# Fitting an antibody Fv to a HicA family toxin

The binder covers a helical face of its target, together with nearby strands, loops and an acidic C-terminal tail. The helix presents a methionine, a glycine and several charged side chains. The target is a type II toxin-antitoxin system HicA family toxin from Actinomycetes, and the binder is an antibody Fv.

Target sequence: MRRNDLLKRLRKIASEKGLTFELVEGGNHTKVRIGGRTLIVPRHTEINEMTARGILKDAEKESSESDD

Starting design: VH: QVQLVESGGGLIQPGGSLRLSCAASGFTFSDHYMSWVRQAPGKGLEWVSVIDDEGESFYADSVKGRFTISRDNSKNTLYLQMNSLRAEDTAVYYCARTGDSTLILSYWGQGTLVTVSS VL: QSALTQPPSASGSPGQSVTISCTGTSSDIGDDGLVSWYQQHPGKAPKLMIYEVSKRPSGVPDRFSGSKSGNTASLTVSGLQAEDEADYYCSSVDDDLTVVVFGGGTKLTVL

The predicted pose of the binder on its target:
Amino acid sequence: MRRNDLLKRLRKIASEKGLTFELVEGGNHTKVRIGGRTLIVPRHTEINEMTARGILKDAEKESSESDD
Amino acid sequence: QVQLVESGGGLIQPGGSLRLSCAASGFTFSDHYMSWVRQAPGKGLEWVSVIDDEGESFYADSVKGRFTISRDNSKNTLYLQMNSLRAEDTAVYYCARTGDSTLILSYWGQGTLVTVSS
Amino acid sequence: QSALTQPPSASGSPGQSVTISCTGTSSDIGDDGLVSWYQQHPGKAPKLMIYEVSKRPSGVPDRFSGSKSGNTASLTVSGLQAEDEADYYCSSVDDDLTVVVFGGGTKLTVL
């Protein structure tokens, strides 16, 4: 998946949930903040499908849910 | 309550094969990533492999081409097929539930011992 | 594959604080690295203590805290108790978020 397409999908998820959407560039990753949650997105132009799907799944979770 | 129970460890000669199993319960197995992590006796932790919920996998360089991670969601079971075993593969093998985007190893099984010796 | 550097041992008296370091490259840790800490008692499986640098899972006491500065992450254990005697491993993930890397581990002794 292209990085820009992933970011567009993440922005859409935030919009559908009525949450804020912020991007902060780090040294190795882009931090995507959706409401109070921070997601880490690789800076590569092409992101492997496992990583992209995992980020999207994490973004769709309720703000109080996590794997931990 | 999340439970992970590994099995299939034992003594094997170099060049041999073993298949490890990890029985999962207490969560929706099909929705989660799973990992294998190993620990040689008296040594530190080494990540071995991860499998996502759709069956895509990644491996540590030390095991690429020799080990295959797989899952059977109908049985809530994770597998590790280990081929061409070497003495340096001797370790306790843990399965772990893995975070989708962070690879956090949130829950661990008790481990199963694999000994590769002549 | 990068290695994370931890001191091989640390110690403190009951009730004191101990800090365990975990140093990597800017790509391992840096300002945006995902750092986790695992506790392992002898003969037992590891347990997640800290994730995303400083977050505690449910059930982990608040006397365990995580931080980072530059390329060094730290686990601080305050109010040391006998049961805190264990091995502690830091971990990070690669830039592609597909590979987990562990530190060499630190044996914490409670004197």

The prefixes H: and L: mark the binder's heavy and light chains, and unprefixed residues belong to the target. Numbering runs sequentially along each chain. However plausible they look, all structures and binding effects here are computed, not measured. Each variant is made from, and compared with, the incumbent, the best design so far.

## Variant 1: H:Asp53Glu and H:Ser106His

H:Asp53 in CDR-H2 forms salt bridges with Arg53 and Lys57, while H:Ser106 in CDR-H3 hydrogen-bonds to the Asp67 backbone and touches Asp68. With both mutated, predicted binding is essentially unchanged, and the starting design stays. The glutamate pairs only with Lys57 and the histidine hydrogen-bonds to Asp67, apparently an even exchange overall.

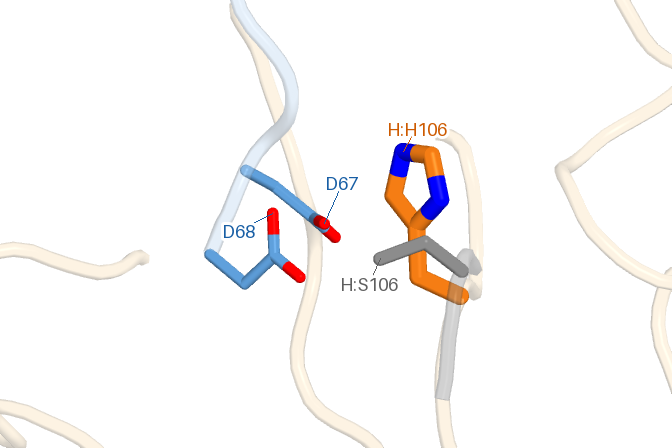
H:Ser106His beside Asp67 and Asp68, with the old side chain gray, the new one orange and target residues blue. In every panel, a dashed line is a polar contact in that particular model; the text follows the consensus of the predictions, so the two can differ.

## Variant 2: H:Asp100Asn

H:Asp100 in CDR-H3 rests against Gly54, pairs with Lys57 and Lys61, and makes a backbone hydrogen bond to the similarly charged Asp67. The variant ranks about the same and is set aside. Asparagine only grazes these residues, so relief from repulsion may offset the lost salt bridges.

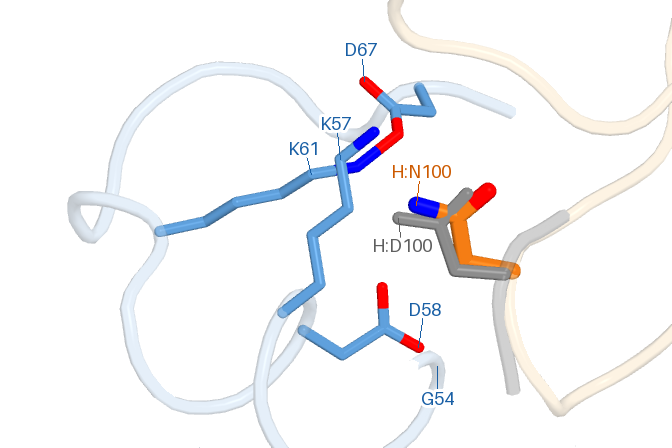
H:Asp100Asn with Gly54, Lys57, Asp58, Lys61 and Asp67.

## Variant 3: H:Tyr33Phe

In CDR-H1, H:Tyr33 lies against Met50 and hydrogen-bonds to the backbone of Met50 and Gly54. Removing its hydroxyl improves predicted binding, and this variant becomes the incumbent. The ring now contacts both residues, and L:Asp31 gains a salt bridge to Lys31. Glycine leaves the helix backbone exposed, and a nonpolar ring may cover it without the cost of stripping water from a hydroxyl.

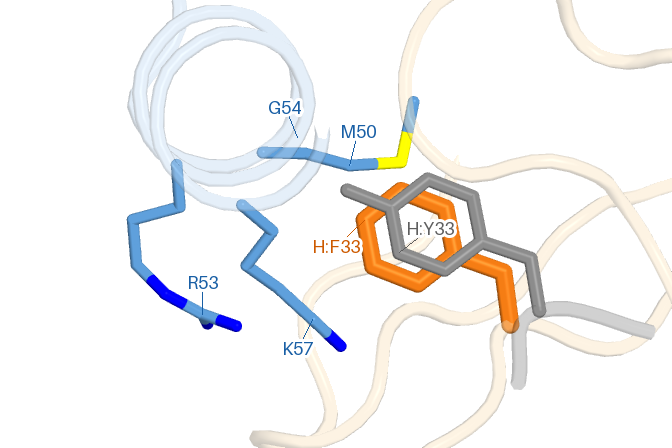
H:Tyr33Phe with Met50, Arg53, Gly54 and Lys57.

## Variant 4: H:Phe33Glu

Glutamate replaces the ring that covers Met50 and Gly54. The variant ranks worse. The model cannot place it reliably, so its contacts are unknown, but a carboxylate probably suits this nonpolar patch poorly.

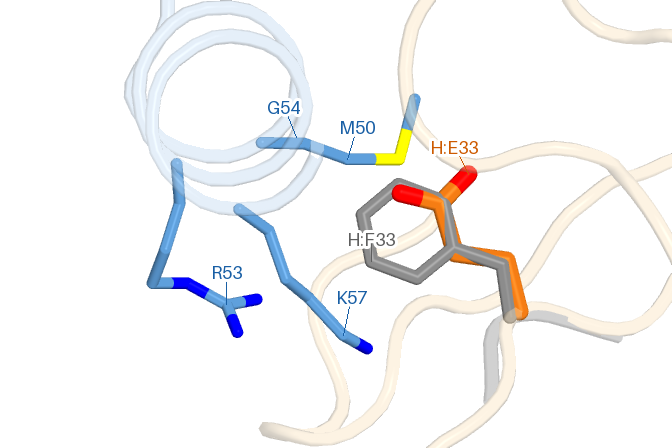
H:Phe33Glu near Met50, Arg53, Gly54 and Lys57.

## Variant 5: H:Phe33Leu and H:Asp52His

The same ring is replaced along with H:Asp52, a CDR-H2 residue that touches Met50 and pairs with Arg53. Predicted affinity is lower, and no dependable structure emerges. Loss of the flat ring, the salt bridge or both could be responsible.

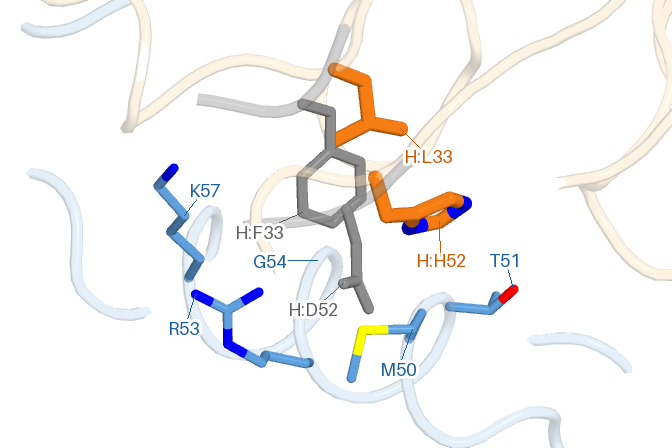
H:Phe33Leu and H:Asp52His with Met50, Thr51, Arg53 and Gly54.

## Variant 6: H:Glu54Gln and L:Ser27Ile

H:Glu54 in CDR-H2 forms a salt bridge with Arg53, whereas L:Ser27 in CDR-L1 merely brushes Asn28. The ranking hardly moves, and neither mutation is kept. Glutamine still leans on Arg53, and isoleucine remains peripheral. The salt bridge seems dispensable, perhaps because neighbouring acids also engage Arg53.

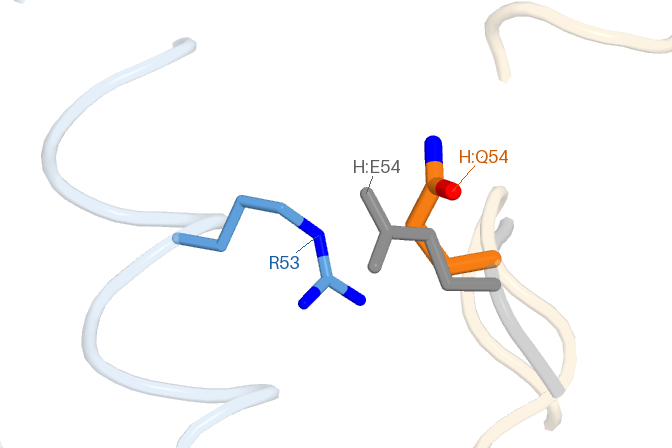
H:Glu54Gln beside Arg53.

## Variant 7: H:Asp53Tyr and H:Ile104Arg

H:Asp53 pairs with Arg53 and Lys57, while H:Ile104 in CDR-H3 has no persistent target contact. The variant outperforms the incumbent in silico, and both mutations are carried forward.

Tyrosine lies along Arg53 and Lys57, whose long side chains can support a ring, and the new arginine forms a salt bridge with Asp68. These gains appear to outweigh the contacts that H:Asp31 and H:Asp100 lose with Lys57, although neither mutation can be credited alone.

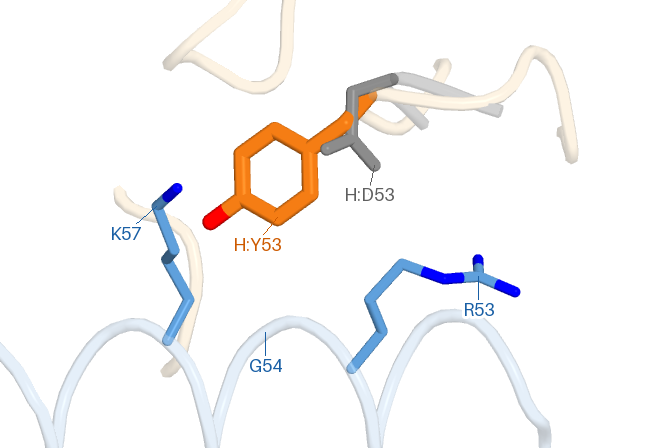
H:Asp53Tyr with Arg53, Gly54 and Lys57.

## Variant 8: H:Val50Phe

H:Val50 in CDR-H2 is among the side chains surrounding the target's Met50. With phenylalanine here, predicted binding is greatly reduced. No reliable placement is found, but the larger ring plausibly crowds the space that the methionine needs.

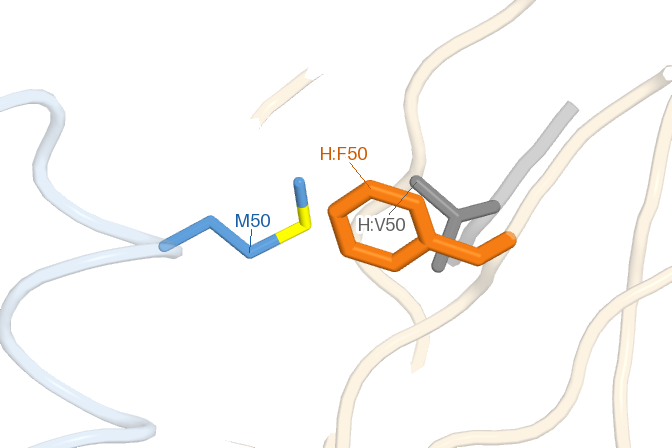
H:Val50Phe beside Met50.

## Variant 9: H:Arg97Asn

In the incumbent, H:Arg97 of CDR-H3 holds Asp67 through a salt bridge and a hydrogen bond to its backbone. Predicted affinity stays about level, so arginine is retained. Asparagine makes no lasting target contact, but new contacts from H:Asp31 to Lys57 and from H:Ser101 to Gly54 and Asp58 may compensate.

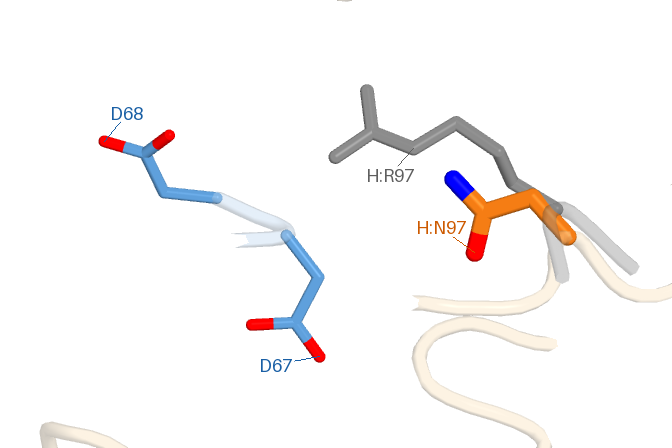
H:Arg97Asn with Asp67 and Asp68.

## Variant 10: H:Tyr53Gln and H:Arg104Gln

Glutamines replace the tyrosine lying on Arg53 and Lys57 and the arginine paired with Asp68. By the model, this variant is far less likely to bind. H:Gln53 scarcely reaches the basic residues, and H:Gln104 hydrogen-bonds to Asp67 instead of pairing with Asp68. This suggests that the ring, the charge or both matter, without separating them.

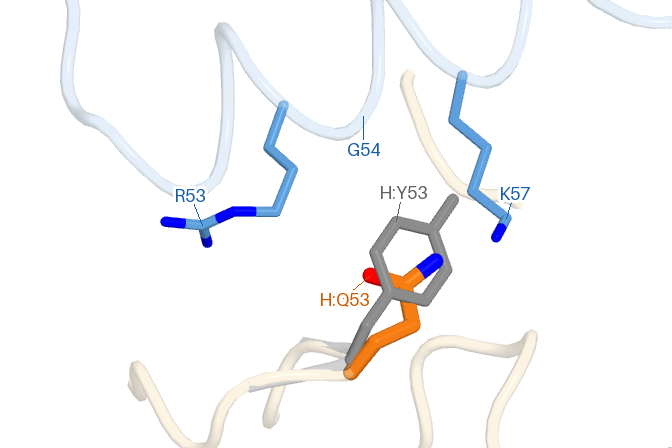
H:Tyr53Gln with Arg53, Gly54 and Lys57.

## Variant 11: L:Pro57Thr

L:Pro57 in CDR-L2 makes only glancing contact with Asp68. Predicted binding is effectively unchanged, and the incumbent stands. Threonine is just as marginal, which probably explains the indifference.

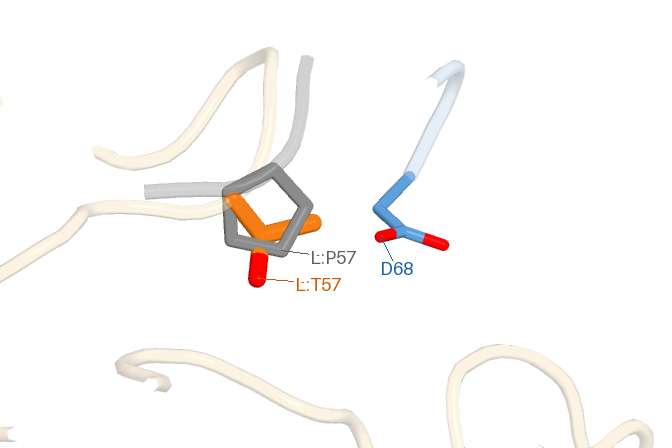
L:Pro57Thr near Asp68.

## Variant 12: H:Ser101Thr

H:Ser101 in CDR-H3 sits against Ile55 and Asp58 and hydrogen-bonds to the latter. Adding a methyl group makes the design rank worse. Threonine touches both residues but lacks the hydrogen bond here, suggesting that a branched side chain fits less comfortably.

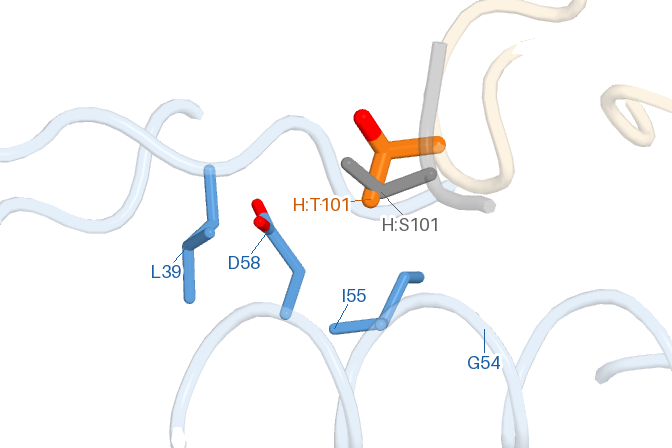
H:Ser101Thr with Leu39, Gly54, Ile55 and Asp58.

## Variant 13: H:Arg97Lys and H:Ser101Thr

The serine bonded to Asp58 again becomes threonine, while the arginine paired with Asp67 becomes lysine. Predicted affinity is much lower. Lysine touches Asp67 without a salt bridge, and contacts from H:Val50 to Met50 and H:Tyr53 to Arg53 disappear. Threonine does hydrogen-bond to Asp58 this time, so loss of that bond cannot explain both results. A wider disturbance of the fit seems likelier.

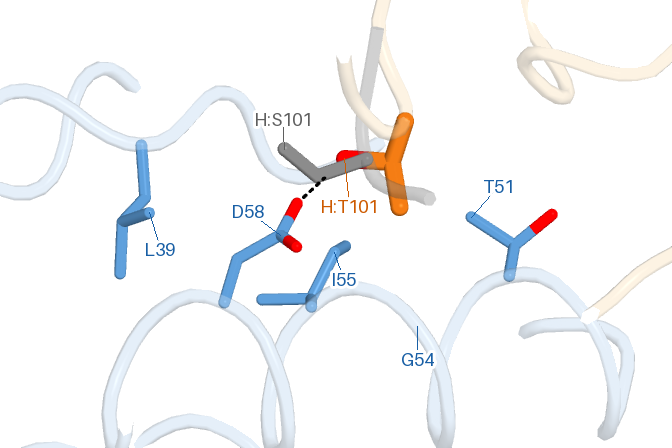
H:Ser101Thr with Thr51, Gly54, Ile55 and Asp58.

## Variant 14: H:Glu54Gln

The glutamate paired with Arg53 is now mutated alone. The variant ranks about level and is not adopted. Glutamine hydrogen-bonds to Arg53, reinforcing the inference from variant 6 that this position needs no charge.

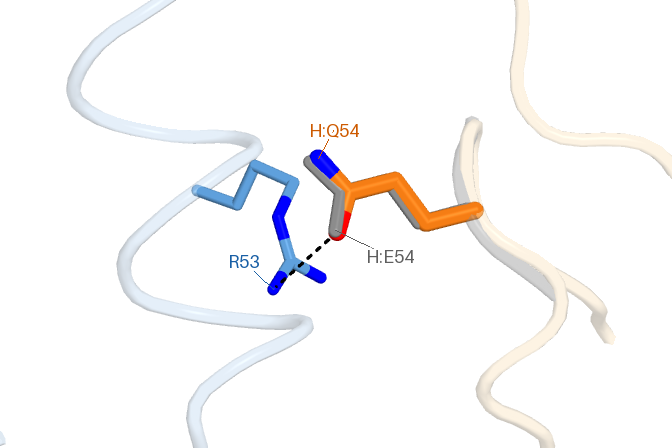
H:Glu54Gln next to Arg53.

## Variant 15: H:Asp100Phe

In the incumbent, H:Asp100 touches Gly54 and pairs with Lys61, but lies close to the negative Asp58. Phenylalanine improves predicted binding and is carried forward. Its ring spans Gly54, Lys57, Asp58 and Lys61, and H:Ser101 gains a backbone hydrogen bond to Asp58, although H:Tyr53 leaves Lys57 and H:Glu54 loses its salt bridge. Since asparagine brought no gain in an earlier background, broad coverage probably matters more than charge removal alone.

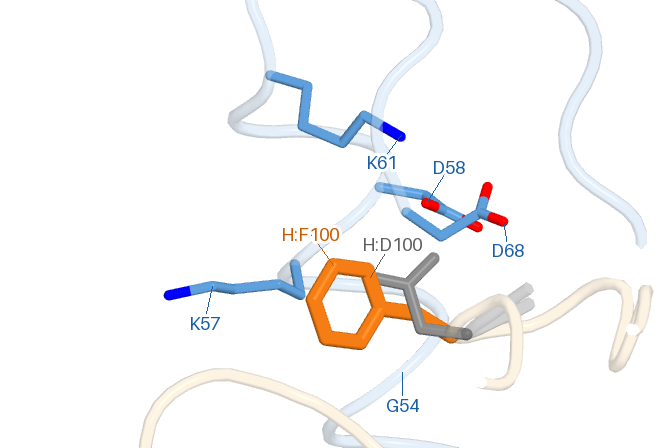
H:Asp100Phe with Gly54, Lys57, Asp58 and Lys61.

## Variant 16: H:Thr98Asp

H:Thr98 in CDR-H3 has no sustained contact with the target. The variant underperforms in silico. Aspartate makes none either, so direct contacts do not explain the result. H:Phe100, however, trades Lys57, Asp58 and Lys61 for Thr51, which hints at an altered loop shape.

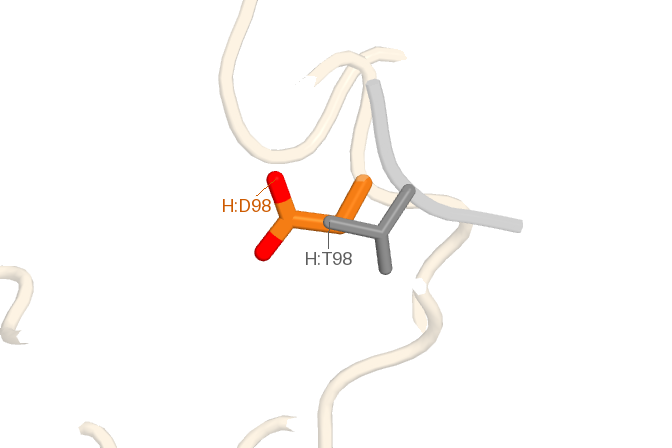
H:Thr98Asp, with no target residue close enough to be drawn.

## Variant 17: H:Phe100Val

Valine replaces the ring spanning Gly54, Lys57, Asp58 and Lys61. Predicted binding is reduced. Despite some new contacts, including a backbone hydrogen bond to Asp67, valine misses Lys61, and H:Ser101 loses its backbone bond to Asp58. A small nonpolar group apparently cannot match the ring's reach.

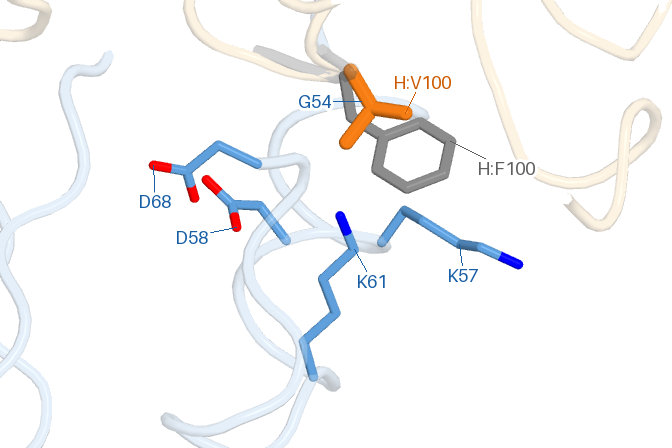
H:Phe100Val with Gly54, Lys57, Asp58 and Lys61.

## The design with H:Tyr33Phe, H:Asp53Tyr, H:Asp100Phe and H:Ile104Arg

Variant 15 is the best overall. It ranks far better than the starting design, and its interface is predicted with moderate confidence.

Final design: VH: QVQLVESGGGLIQPGGSLRLSCAASGFTFSDHFMSWVRQAPGKGLEWVSVIDYEGESFYADSVKGRFTISRDNSKNTLYLQMNSLRAEDTAVYYCARTGFSTLRLSYWGQGTLVTVSS VL: QSALTQPPSASGSPGQSVTISCTGTSSDIGDDGLVSWYQQHPGKAPKLMIYEVSKRPSGVPDRFSGSKSGNTASLTVSGLQAEDEADYYCSSVDDDLTVVVFGGGTKLTVL

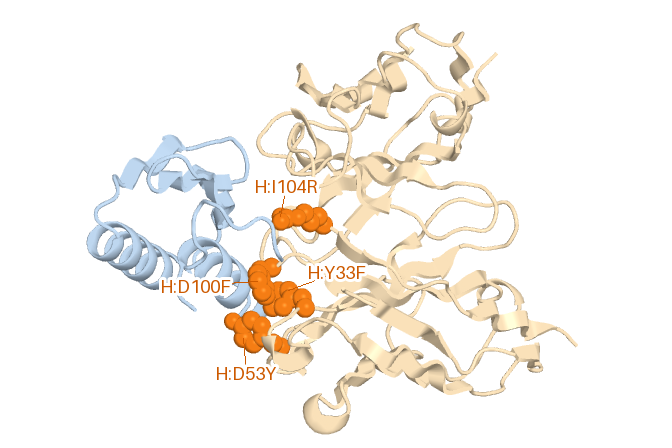
The whole final complex, with the target pale blue, the binder pale orange and side chains that differ from the start as orange spheres.

On this target, the predictions favor aromatic cover for the helix: phenylalanine at H:33 over Met50 and Gly54, and another at H:100 reaching from Gly54 to Lys61. They prefer a compact valine at H:50 beside Met50 and a small serine at H:101 bonded to Asp58. Tyrosine at H:53 against Arg53 and arginine at H:104 facing Asp68 are favored as a pair.

H:Asp52, H:Glu56 and H:Phe58 also surround Met50, with the acids pairing with Arg53, while L:Leu34 and L:Leu97 cover Ile40. None of these is tested alone. The charges at H:54 and H:97 appear negotiable, as do the peripheral positions L:27 and L:57. The predictions argue against an acid at H:33 or H:98, a bulky ring at H:50, branching at H:101, shrinking the ring at H:100, and giving up the H:53 ring and H:104 charge together.